# Editing a helical minibinder against a phenylalanine–tRNA ligase

The target was the phenylalanine–tRNA ligase beta subunit from Weeksellaceae, possibly a single domain of it.

Target sequence: MQRSNLNWRSSYVLEMPLKFKDIPKFNKIRRDLALLIDKNINYQDLYQTAKKNKSPFIKDINLFDVYEGKNLPEGKKSYAMSFELLNEEKTLEEKEISEVMDSLIKAFQKEYNAELRS

Starting binder, 74 residues: MKKLSKEELIMLKAMLDNFDKYDFEYRERIDRMKEEDGGSEESEDIQEAYKILRFRYQMENFLLKILDEQEELQ

The target site combined a helical face, carrying Y43, Q44, Y47 and K51, with strand residues D60 to Y67, K77 and Y79. Two binder helices covered it. The first reached target Q44, E68 and K77, while the second lay across the helical face and the neighboring strand.

All structures and outcomes here were computed, so they are predictions of binding and not measurements. Each round was compared with the baseline, the best design up to that point.

## Round 1: R27E and L64I

The R27E and L64I variant ranked worse. Binder R27 had formed a salt bridge with target E68, and binder L64 had rested against target Y43, Q44 and Y47. No reliable pose emerged. Glutamate could repel E68, or branched isoleucine could fit the helical face poorly.

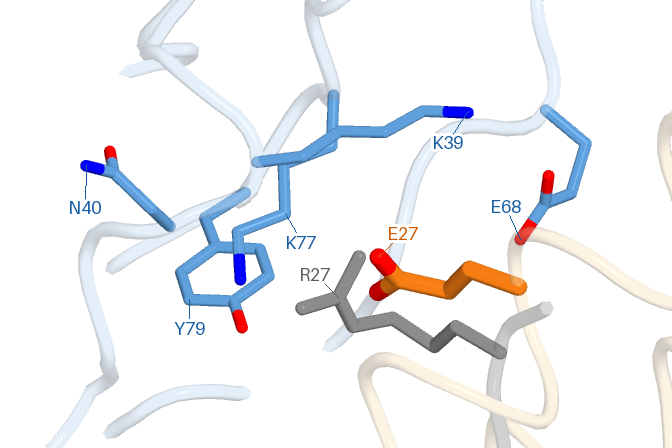
R27E near target K39, E68 and K77, with the old side chain gray, the new one orange and target residues blue. In every panel, a dashed line is a polar contact in that particular model; the text goes by what most predictions agree on, which may be fewer bonds.

## Round 2: F19I and E60Q

Combining F19I with E60Q left the ranking about level. Binder position 19 made no lasting target contact in either form. Binder Q60 kept the contact with target Y43 but lost glutamate's hydrogen bond to Q44, as did binder L16 and D20. Those bonds appeared dispensable.

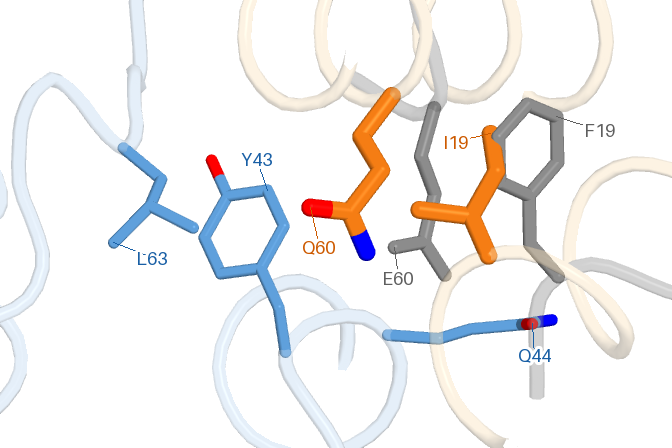
E60Q and F19I, shown with target Y43, Q44 and L63.

## Round 3: R54H and L64A

With R54H and L64A, the design ranked about the same. Binder H54 gave up the salt bridge to target D65, but the pose shifted and binder R27 took it over, perhaps compensating. The small binder A64 still touched target Y43 and Y47, though no longer Q44.

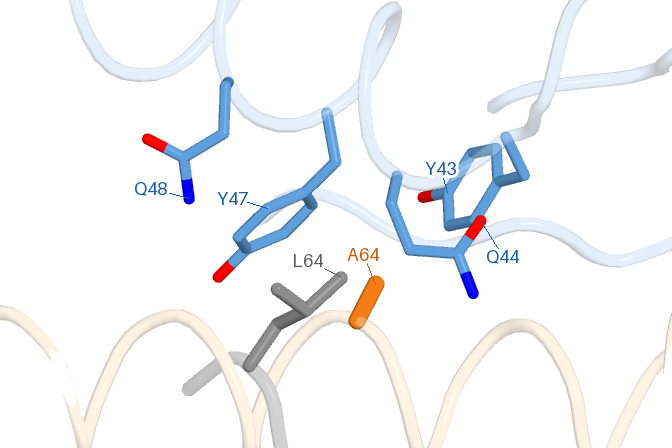
L64A beside target Y43, Q44, Y47 and Q48.

## Round 4: L16S and D68Q

L16S together with D68Q ranked far worse. Binder L16 had leaned on target Q44, while binder D68 had hydrogen-bonded to target Y47 and paired with K51. Serine offers less nonpolar surface and glutamine has no charge, but without a dependable pose the cause stayed uncertain.

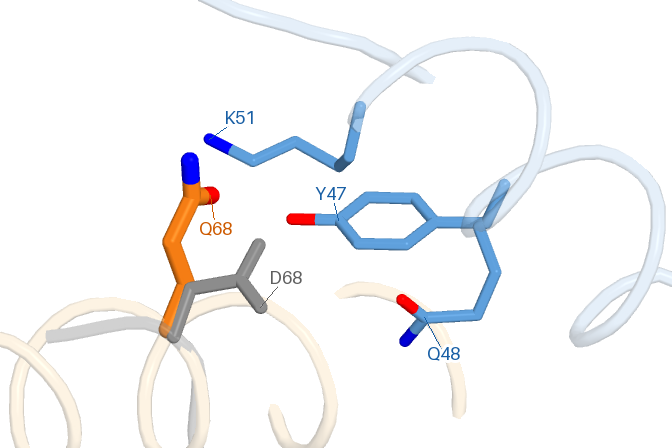
D68Q near target Y47, Q48 and K51, with the variant laid onto the earlier pose.

## Round 5: L16E and D31L

The pair L16E and D31L ranked worse. It put a charge where binder L16 had met target Q44 and removed the acid that linked binder position 31 to target K39. Either could have mattered, and the binder could not be placed with confidence.

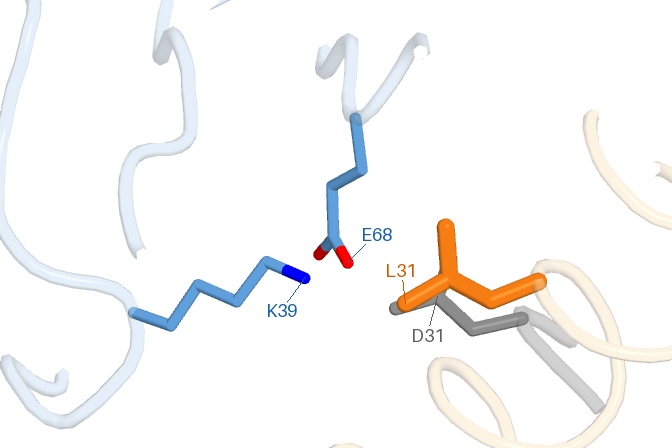
D31L with target K39 and E68.

## Round 6: E60F and N61Y

Introducing E60F and N61Y gave a design that ranked far worse. Binder N61 had hydrogen-bonded to target Y43, N62 and the I61 backbone, and binder E60 to target Q44. Two aromatic rings may have crowded this polar patch, although no trustworthy pose was available to show it.

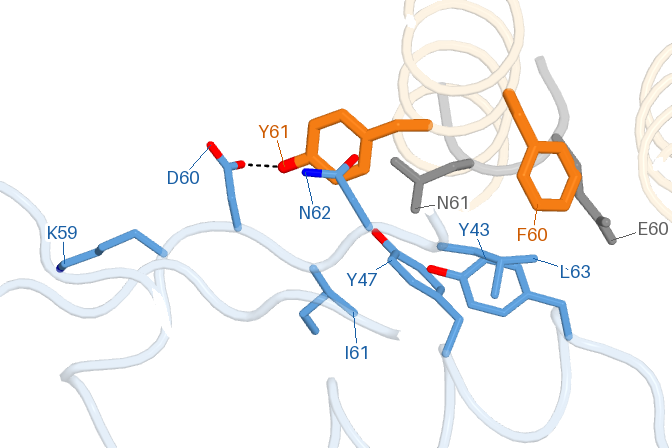
N61Y and E60F by target Y43, I61, N62 and L63.

## Round 7: D23N and E60Q

D23N and E60Q made no real difference to the ranking. Binder N23 lost the salt bridge to target K77, and binder Q60 only grazed target Y43 and Q44. Neither acid seemed essential, in keeping with round 2 for position 60.

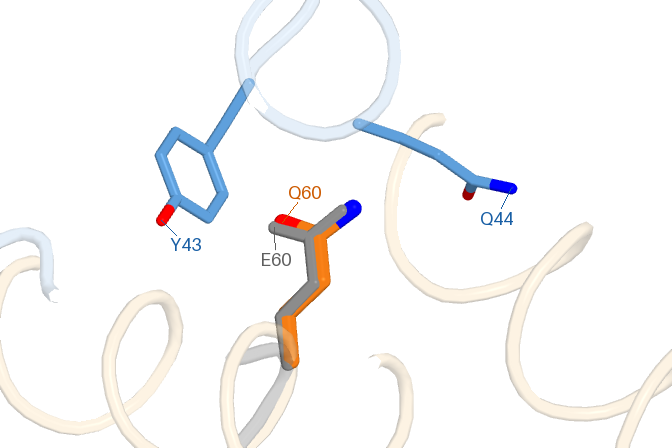
E60Q next to target Y43 and Q44.

## Round 8: L16Y and E60N

A variant carrying L16Y and E60N ranked worse, and its placement was uncertain. Both original binder residues had touched target Q44. Since glutamine had been tolerated at position 60, lost charge alone was an unlikely explanation. Asparagine's shorter reach or tyrosine's bulk was more plausible.

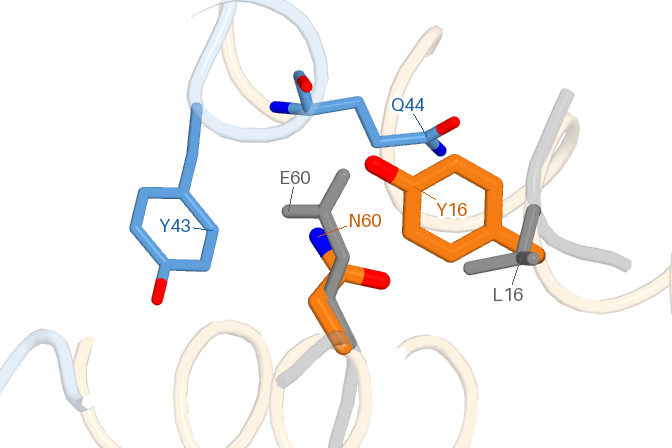
L16Y and E60N near target Y43 and Q44, with the variant overlaid on the earlier pose.

## Round 9: D17I and K65L

After D17I and K65L, the design ranked worse. Binder D17 had only brushed target Q44, whereas binder K65 had made a salt bridge with target D60 and a hydrogen bond to N62. Leucine's side chain can make neither, so K65L was the likelier cause, though the pose was unresolved.

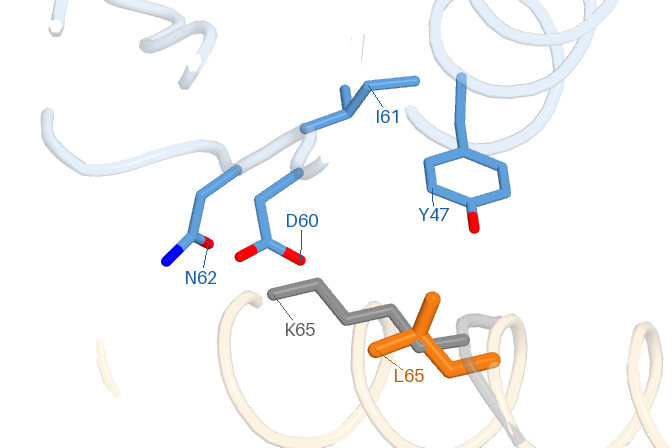
K65L facing target D60, I61 and N62.

## Round 10: N61D and D68N

N61D with D68N ranked far worse and yielded no convincing pose. Both edits nearly preserve shape. However, aspartate at binder position 61 cannot donate a hydrogen bond as asparagine can, which may matter beside the target I61 backbone. Binder N68 also lacked the charge to pair with target K51.

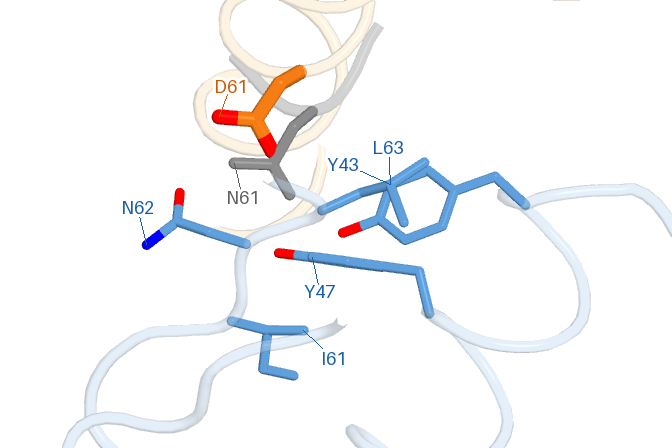
N61D among target Y43, I61 and N62, with the variant set onto the earlier pose.

## Round 11: S43H and L53F

The S43H and L53F variant ranked better and became the baseline. Binder position 43, in a loop, had no persistent target contact before or after. On the second helix, binder L53 had hardly reached target V66, while F53 lay against target E68. The larger ring may have added useful surface, even as binder D20 lost contact with target N42 and Q44. Neither edit was tested alone.

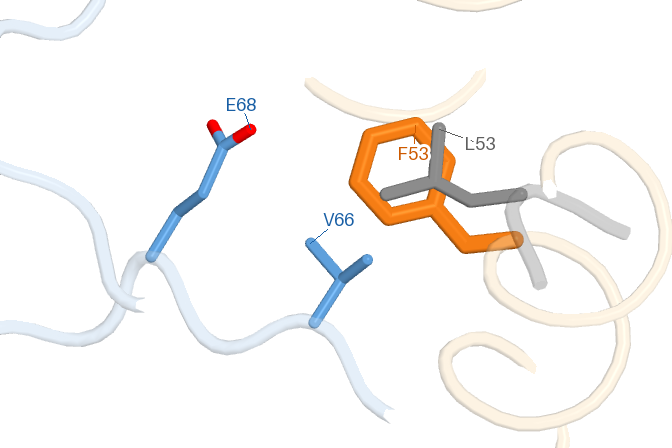
L53F with target V66 and E68.

## Round 12: Q58I and L64W

Against the new baseline, Q58I and L64W ranked far worse. Binder Q58 had scarcely touched target L63, but binder L64 had nestled against target Y43, Q44 and Y47. No credible pose was found. Given that alanine had been accepted there, tryptophan may have been too large.

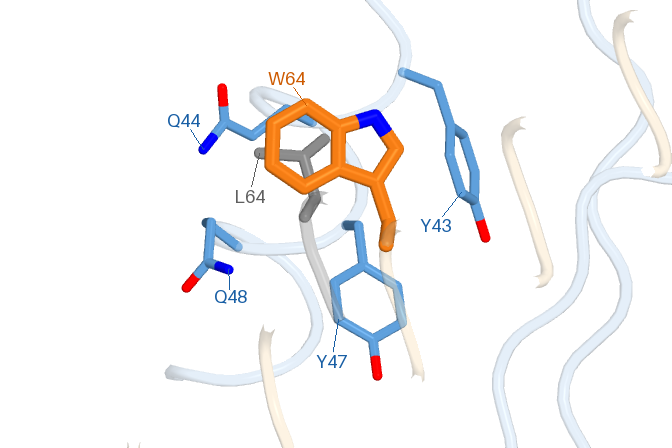
L64W at target Y43, Q44, Y47 and Q48.

## Round 13: L16I and E41D

The ranking held roughly steady with L16I and E41D. Binder I16 still touched target Q44 but lost its backbone hydrogen bond, while binder D17 and D20 gained bonds to Q44, possibly offsetting this. In the binder loop, the shorter D41 lost glutamate's hydrogen bond to target Y67.

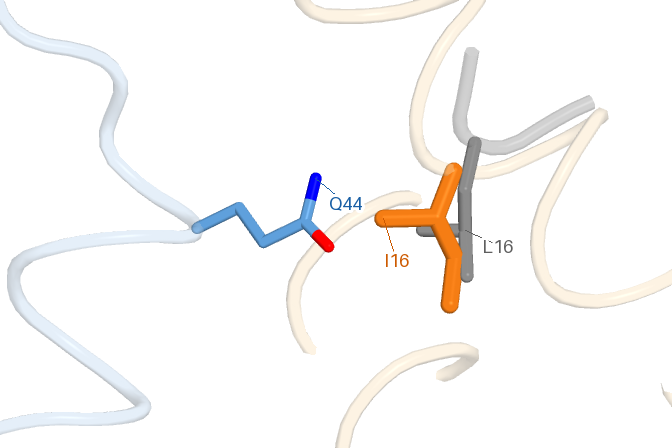
L16I beside target Q44.

## Round 14: R27K and Y57L

R27K and Y57L ranked far better, and both were carried forward. The pose shifted. Binder R27 had paired with target E68, whereas K27 formed a salt bridge with target D65 and a hydrogen bond to the V66 backbone. Binder Y57 had touched target L63, V66 and Y79, while the smaller L57 settled against L63 and F64.

The hydrogen bond to target Y79 passed from binder Y57 to D20, which also bonded to the target Y43 backbone. Removing the ring may have let the first helix seat more closely, but the two edits' contributions could not be separated.

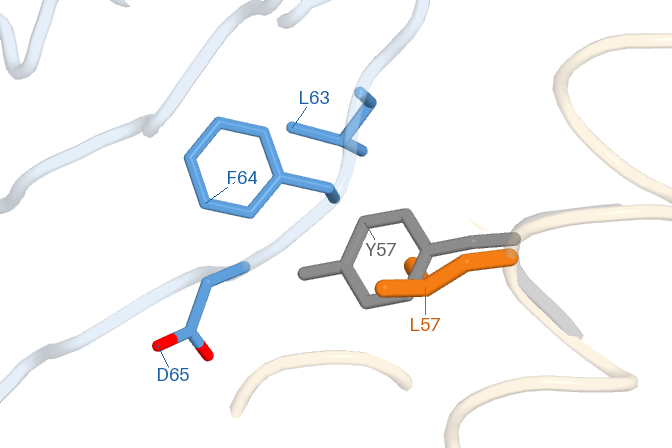
Y57L with target L63, F64 and D65, with the old binder laid onto the new pose.

## Round 15: D17N and D68A

Adding D17N and D68A produced a similar ranking. Binder N17 kept the hydrogen bond to target Q44 and added one to N42. Binder A68 lost the salt bridge to target K51 and most contact with Y47. That bridge seemed optional here, a caution against blaming rounds 4 and 10 on position 68's lost charge.

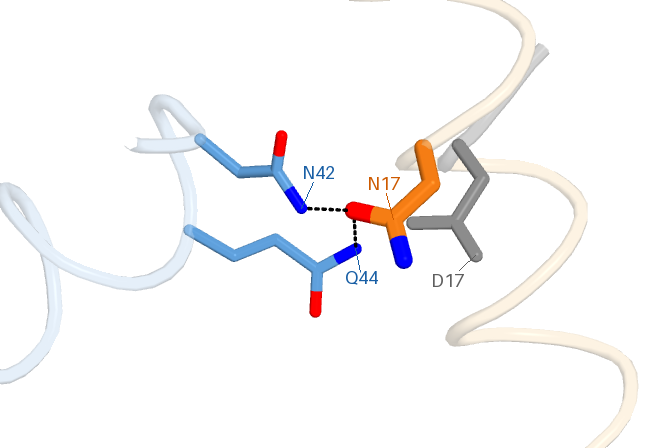
D17N near target N42 and Q44.

## Round 16: F24Y and D31H

With F24Y and D31H, the design ranked far worse. Binder F24 had fitted among target V66, Y67, E68, K77 and Y79, but the pose shifted and Y24 held none of these contacts. Binder position 31 lost only a faint touch on target Y67. The likelier explanation was that the added hydroxyl did not suit a snug site.

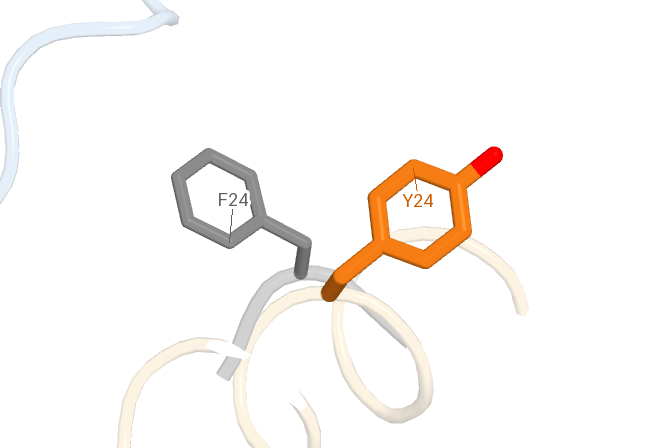
F24Y with the old binder laid onto the new pose, and no target residue close enough to draw.

## The final design and the target's preferences

The best design came from round 14. It carried R27K, S43H, L53F and Y57L, and ranked far better than the start, with a confidently predicted interface.

Final sequence: MKKLSKEELIMLKAMLDNFDKYDFEYKERIDRMKEEDGGSEEHEDIQEAYKIFRFRLQMENFLLKILDEQEELQ

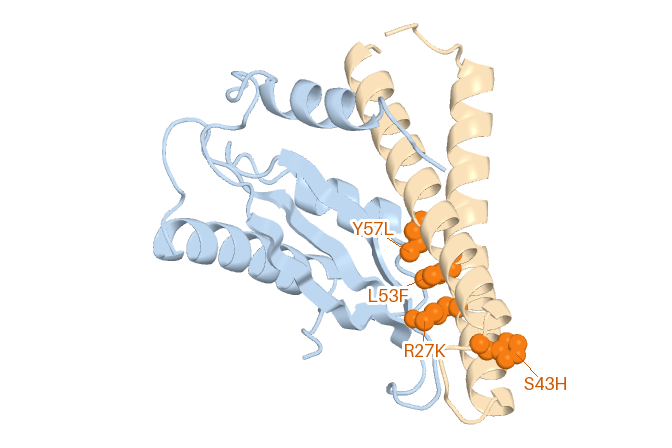
The final complex, with the target pale blue, the binder pale orange and the changed side chains as orange spheres.

The predictions favor nonpolar side chains along the target strand: binder F24 and F53 at target V66, and binder L57 at target L63 and F64. On the helical face, they favor modest aliphatic residues, with binder L64 against target Y43 and Y47, and leucine or isoleucine at binder position 16 beside target Q44.

Polar contacts completed the modelled interface. Binder K27 and K65 supplied positive charges for target D65 and D60, binder D20 bonded to target Y79 and the Y43 backbone, and the amide-bearing binder N61 bonded to the target L63 backbone. The binder's acids at 17, 23, 60 and 68 appeared replaceable in the designs where they were swapped without cost.

Because every edit came in a pair, the warnings remain inferences. The predictions argue against large rings at binder positions 16, 60, 61 and 64, tyrosine at 24, an acid at 27 or 61, and leucine in place of K65.